The target is a prophage integrase from Escherichia coli.

Target sequence: MALTDAKIRAAKPTDKAYKLTDGAGMFLLVHPNGSRYWRLRYRILGKEKTLALGVYPEVSLSEARTKRDEAPKTDFGGG

Starting nanobody, numbered sequentially along the chain: DVQLVESGGGLVQPGGSLRLSCAASGDTSSILFEGWYRQAPGKQRELVATIFDDGGTFYADSVKGRFTISRDNAKNTVYLQMNSLRPEDTAVYYCNAYAFDSDDRLEQYWGQGTLVTVSS

Computed backbone of the complex, before any changes:
């Protein structure tokens, strides 16, 4: 269920984009350009949005998890 | 679902410029990234440029420095500015988007394509 560095290293780019889920809304996007992008999905007022957390491996798995956990939990639009 | 409509293709002389537009409609808030592909006759479709939700961009080596991808979020429209066009840029250009469906699956959407011809 949760990602490991081994799973990330084994994932290869293809002609279609795909995601590898870590948990709590975070995933790694594997893009056809060969790059891997950290993203966090969250919901506001019934709508799902995404937050960019950086690019693997410049942002490591542990750094991405830290960014996910530090993301504003009280980022309401004055709700 | 997302619908994509390209426009702006046409005939242009070598060294000229064109701007392609891709208007998105439907569940546009679910789009994670958008891009342009192209397909010349007898060749495989190839990735040209990508623009991500955070504004980051990617360009194929063959178009770097000549093409610029941009987005107007208010209009849900992605642009491809093509400068210094060459005959080898002749192709059908396709707008592409990846968006999440209601089951959290990442789905791919294509426009119908717009023809760009670079010729004297």

All structures and effects on binding described here are computed, and none is measured in an experiment.

Is the T50I and F58I variant predicted to bind worse than the starting design? Yes, far worse. In the binder's CDR2, T50 rests against target H31 and F58 against target N33. Two branched isoleucines remove a hydroxyl and an aromatic ring from this polar patch, and the model no longer places the binder reliably. The start remains the working design.

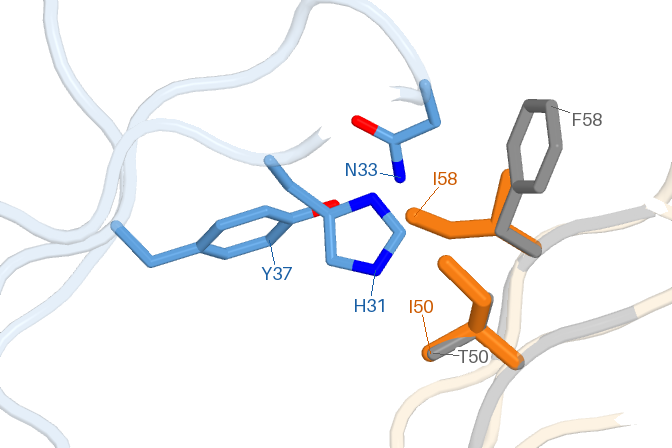
F58I and T50I overlaid on the earlier pose, with old side chains gray, new ones orange and target H31, N33 and Y37 blue. Each close-up shows one of several predicted models, with close polar atoms joined by dashes; the text goes by what most predictions agree on, which may be fewer bonds.

Are F33L, T57P and F58V tolerated without loss of affinity? No, predicted affinity falls sharply. Binder F33, in CDR1, lies against target A17, L29 and H31, while T57 has no steady partner. Losing two rings as proline constrains CDR2 may be too much at once, but no dependable pose emerges to confirm it.

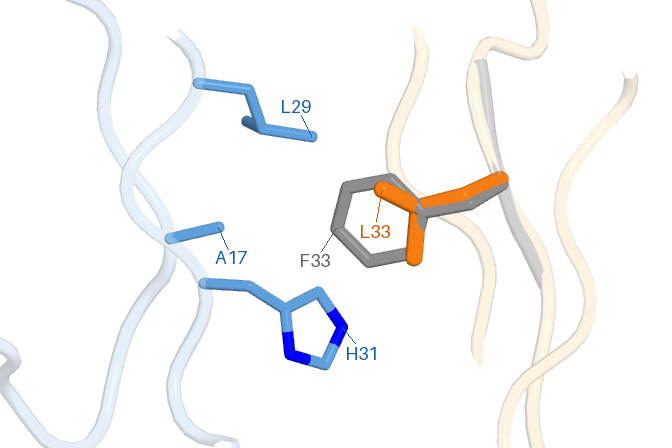
F33L overlaid on the earlier pose, beside target A17, L29 and H31.

Do F33Y, T50I and Q108M enhance binding? No, they greatly reduce modelled binding. Binder positions 33 and 50 both meet target H31, and Q108, in CDR3, only grazes target K16. Adding a hydroxyl on one side of the histidine and removing one on the other could upset the fit, though the new pose is uncertain.

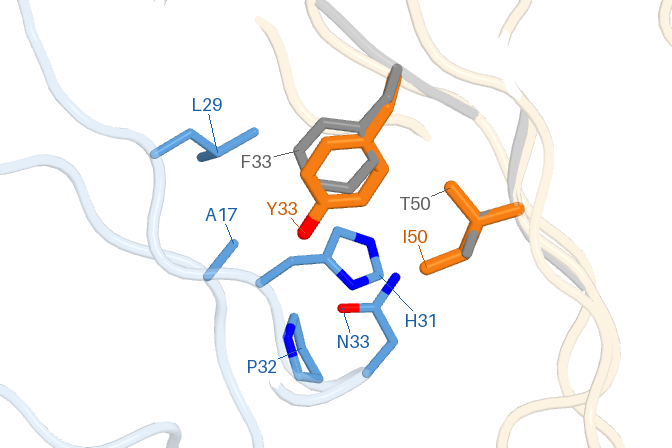
F33Y and T50I overlaid on the earlier pose, near target A17, L29, H31, P32 and N33.

Are L32I, F33L and A99S favourable or unfavourable? Strongly unfavourable, by prediction. Binder L32 lies against target F27, L29, R39 and T50, but isoleucine keeps only L29, as does the new leucine at 33. S99, like the alanine before it, finds no steady partner. Gains at target D15, K16 and Y18 apparently cannot offset the thinner hydrophobic packing.

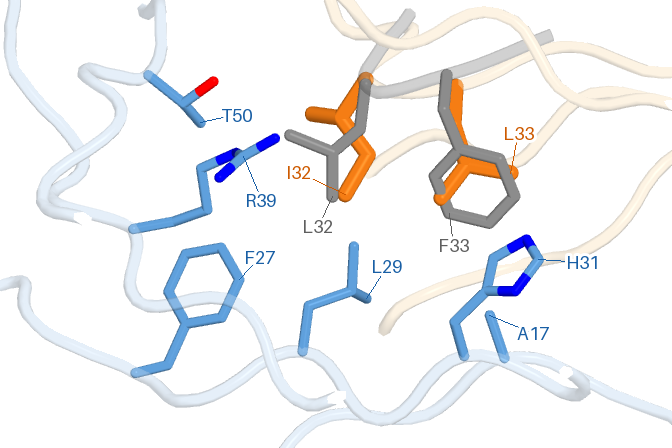
L32I and F33L near target A17, F27, L29, H31, R39 and T50.

Would a variant with G55D and G56M bind better or worse? Better, according to the prediction. Neither CDR2 glycine holds a steady contact. D55 makes none either, but M56 reaches target Y37 and V55. Its flexible, nonpolar side chain suits these partners and is the likelier source of the gain. Both mutations enter the working design.

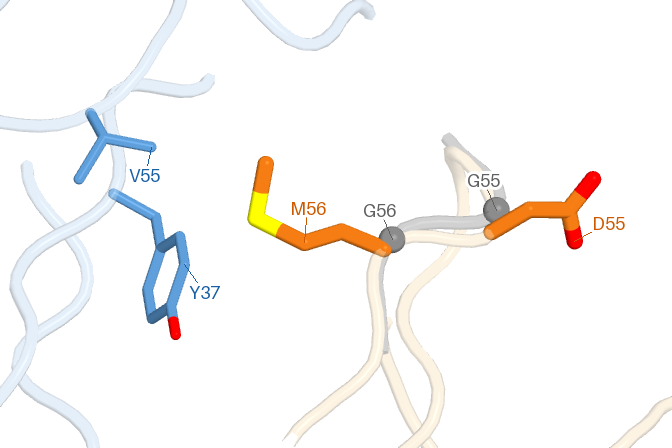
G56M and G55D with target Y37 and V55.

Is the D54T, F58M and Y98V variant a weaker binder than the working design? Yes, it is predicted to be much weaker. Binder D54 forms a salt bridge with target R39, and Y98, in CDR3, hydrogen-bonds to the backbone of target A17. Threonine lacks the charge and valine the hydroxyl, while position 58 loses its ring. With no trustworthy pose, these costs cannot be separated.

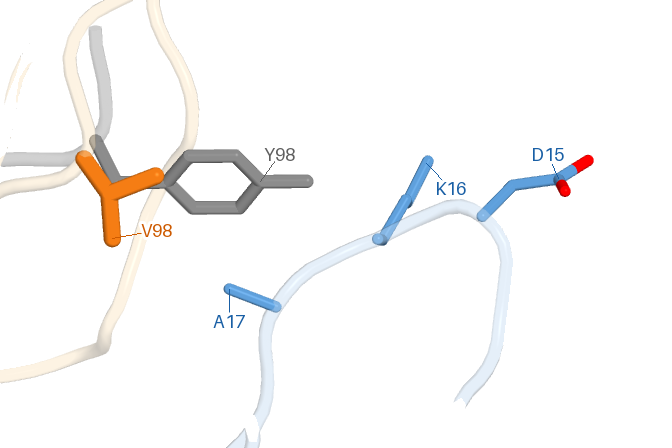
Y98V near target D15, K16 and A17.

Can the binder take F33I, Y98D and L106P without losing affinity? No, the computed loss is large. This step removes both binder rings that flank target A17 and puts proline in CDR3, where L106 only brushes target L29. Lost packing or an altered loop could be responsible, but the complex is too uncertain to say.

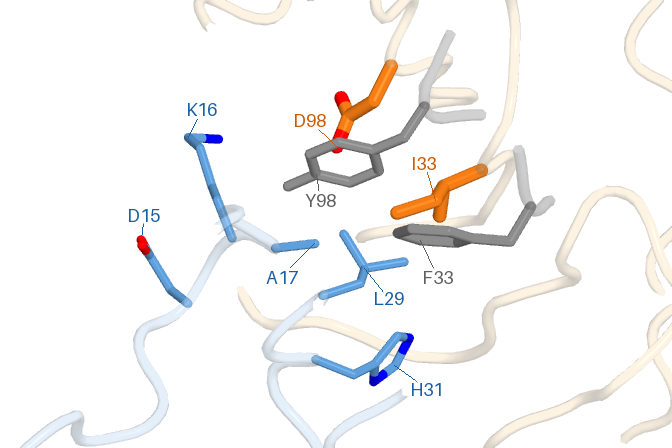
F33I and Y98D near target D15, K16, A17, L29 and H31.

Does pairing F33L with F58N strengthen binding? No, predicted binding drops steeply. The binder gives up one ring beside target L29 and H31 and another beside target N33. The smaller replacements may leave too little packing in this design, which finds no settled pose.

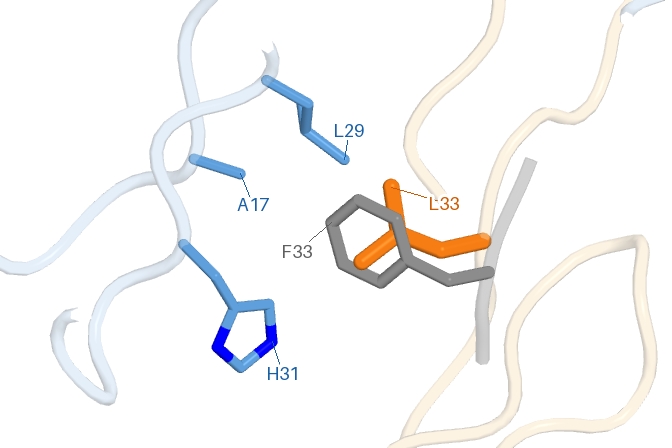
F33L beside target A17, L29 and H31.

Are L32F and F58N good or bad for binding? Very bad, in the model. Phenylalanine at 32 adds bulk near target F27 and L29, while asparagine at 58 offers a polar amide in place of a ring. Both seem chemically reasonable, and without a reliable pose the contacts cannot explain the loss.

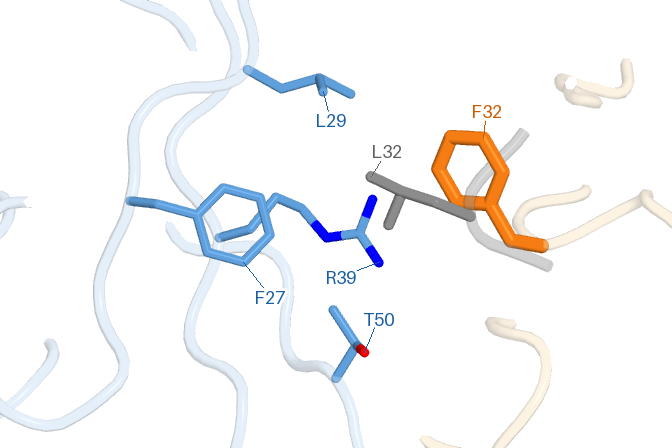
L32F near target F27, L29, R39 and T50.

If I order the L32D, F58L and D104L variant, should I expect better or worse binding? Expect far worse. Besides shrinking residue 58, it puts a charge against hydrophobic target F27 and L29 and removes the CDR3 acid that pairs with target R41. Either mismatch could explain why the binder cannot be placed with confidence.

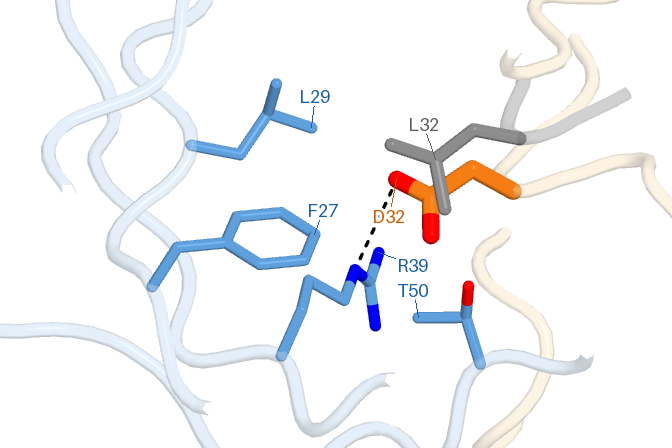
L32D near target F27, L29, R39 and T50.

Does the L32F, F33L and Q108D variant bind worse than the working design? No, it is predicted to bind better. Binder F32 sits against target F27, L29 and T50, while L33 makes only light contact. D108 turns a glancing touch with target K16 into a salt bridge. Elsewhere, binder F52 gains target R39 and M56 loses target V55.

L32F and F33L have each appeared in losing variants, so exchanging the large and small side chains together may matter, or the new charge pair may carry the gain. All three mutations are kept.

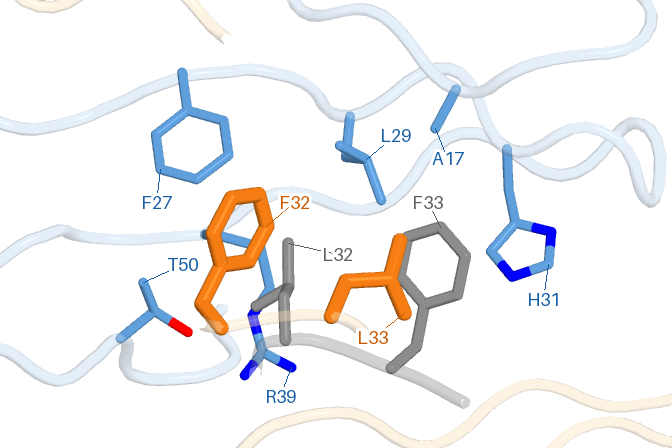
L32F and F33L with target A17, F27, L29, H31, R39 and T50.

Is affinity preserved with F52Y, F58Y and Y98M? No, much of it is predicted to go. Binder F52 nestles among target L29, H31, Y37 and R39, where an added hydroxyl may not fit. Position 58 also gains a hydroxyl near target H31 and N33, and 98 loses the one it offers to target A17. No convincing pose singles out a cause.

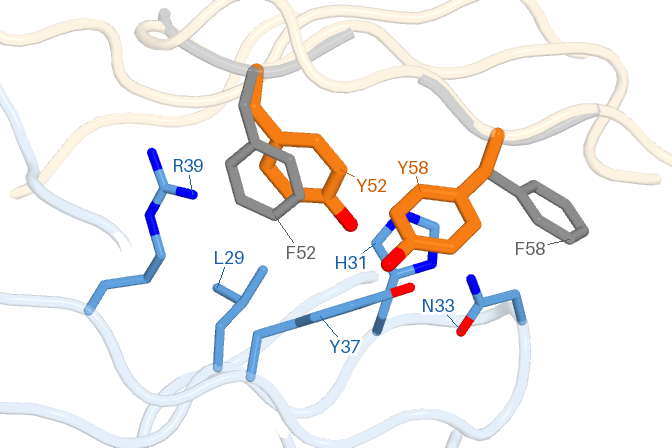
F52Y and F58Y overlaid on the earlier pose, near target L29, H31, N33, Y37 and R39.

Do Y98L and F100W improve binding? No, computed binding weakens. Binder L98 still touches target A17 but loses the hydrogen bond. W100 keeps the phenylalanine's contacts with target K19, F27 and R41 and adds E48. However, binder S30, L106 and W110 lose their hold on target E48, Y18 and K16, respectively, so the larger ring may be displacing other parts of the binder.

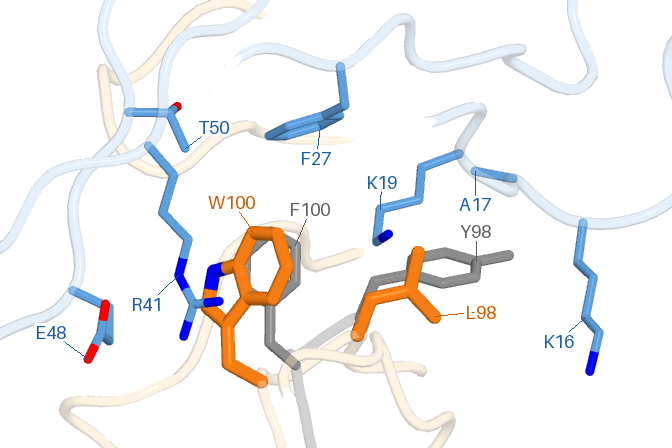
F100W and Y98L with target K16, A17, K19, F27, R41, E48 and T50.

Do S29K, L33N and D53R help or hurt? They are predicted to hurt badly. Binder S29 and L33 make only light contacts, but D53 pairs with target R39 and hydrogen-bonds to target T50. Reversing its charge beside an arginine is a plausible cause, although the resulting pose is unresolved.

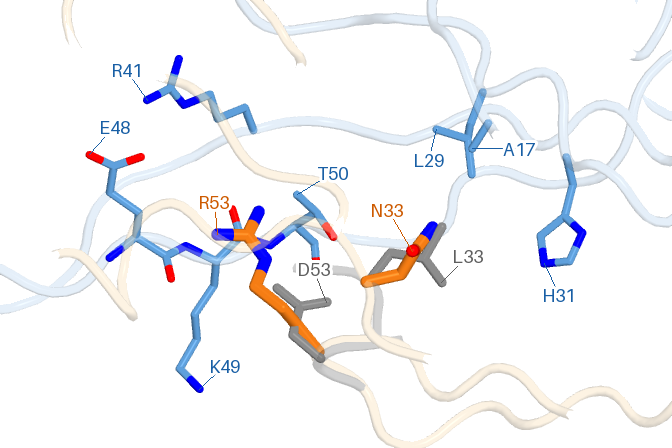
D53R and L33N overlaid on the earlier pose, near target A17, L29, H31, R41, E48, K49 and T50.

Should I expect tighter or weaker binding from F58N, Y98A and D101S? Tighter, by prediction. Binder N58 stays against target H31, leaves target N33 and gains a hydrogen bond to target Y37. A98 gives up target A17, and position 101 still has no steady partner. Meanwhile, binder S29 forms a backbone hydrogen bond with target E48, and L33 settles against target L29.

Evidently this design needs neither the ring at 58 nor the hydrogen bond from 98. Since F58N also occurs in earlier losing variants, its value probably depends on the surrounding residues. All three mutations join the working design.

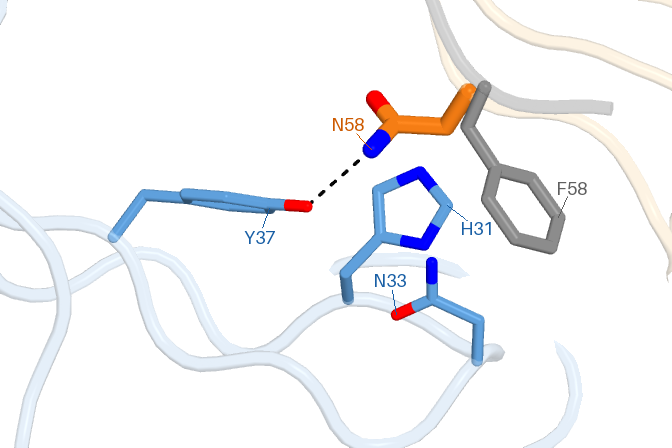
F58N with target H31, N33 and Y37.

Is the S29H, D53L and D104L variant worse than the working design? Yes, far worse in the prediction. Binder D53 hydrogen-bonds to target T50, and D104 forms a salt bridge with target K19 and a hydrogen bond with target T21. Leucine side chains can do none of this, and histidine may crowd the binder's backbone pairing with target E48. The model offers no firm pose.

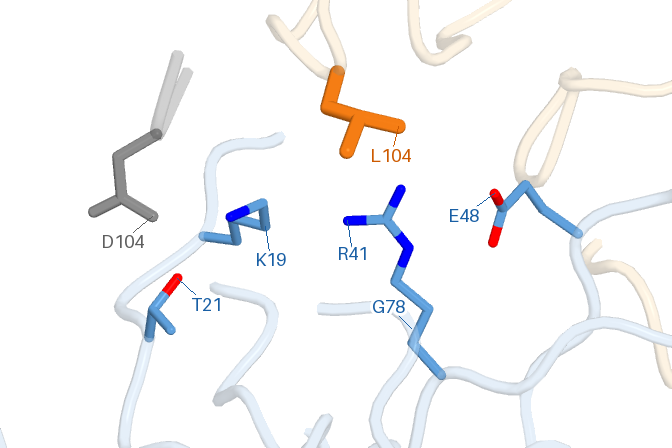
D104L overlaid on the earlier pose, near target K19, T21, R41, E48 and G78.

Are S30N, N58R and D104P tolerated? No, predicted affinity falls a long way. Binder N30 skims target E48 just as serine does, and R58 keeps the hydrogen bond to target Y37 but leaves target H31. P104, lacking both a charge and a backbone NH, loses the bonds to target K19 and T21, which is probably the main cost.

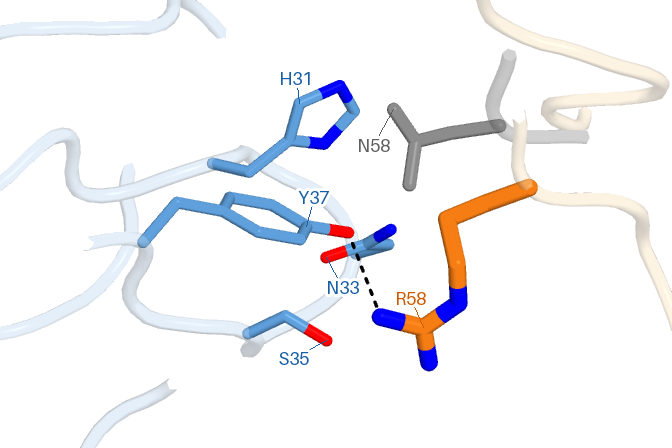
N58R with target H31, N33, S35 and Y37.

Which design comes out best overall? The one carrying L32F, F33L, G55D, G56M, F58N, Y98A, D101S and Q108D. It is predicted to bind far better than the start, with a confidently modelled interface.

Final sequence: DVQLVESGGGLVQPGGSLRLSCAASGDTSSIFLEGWYRQAPGKQRELVATIFDDDMTNYADSVKGRFTISRDNAKNTVYLQMNSLRPEDTAVYYCNAAAFSSDDRLEDYWGQGTLVTVSS

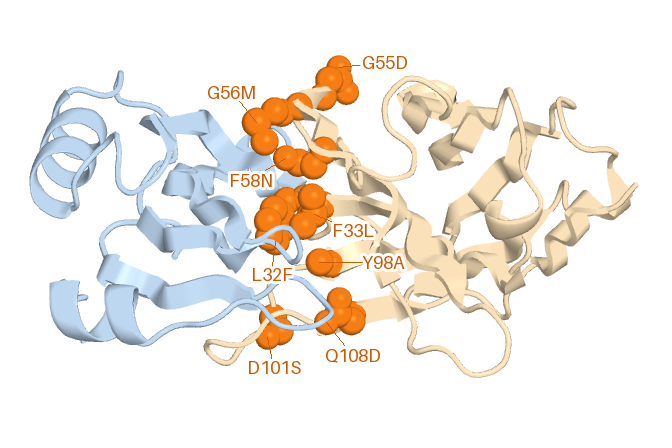
The final complex, with the target pale blue, the binder pale orange and side chains that differ from the start as orange spheres.

What does this target want from a binder? The predictions favor hydrophobic cover for its strand face around F27, L29 and Y37, supplied by binder F32, L33, F52, M56 and F100. Around that core they favor acids, with binder D54, D104 and D108 meeting target R39, K19 and K16. Hydrogen bonds complete the fit, from binder D53, T50 and N58 to target T50, H31 and Y37, respectively.

They argue against a charge at binder position 32, removing the acids at 53, 54 or 104, and enlarging the rings at 52 or 100. Each warning comes from mutations made in groups, and positions 32, 33 and 58 show that the same mutation can fare differently in different company.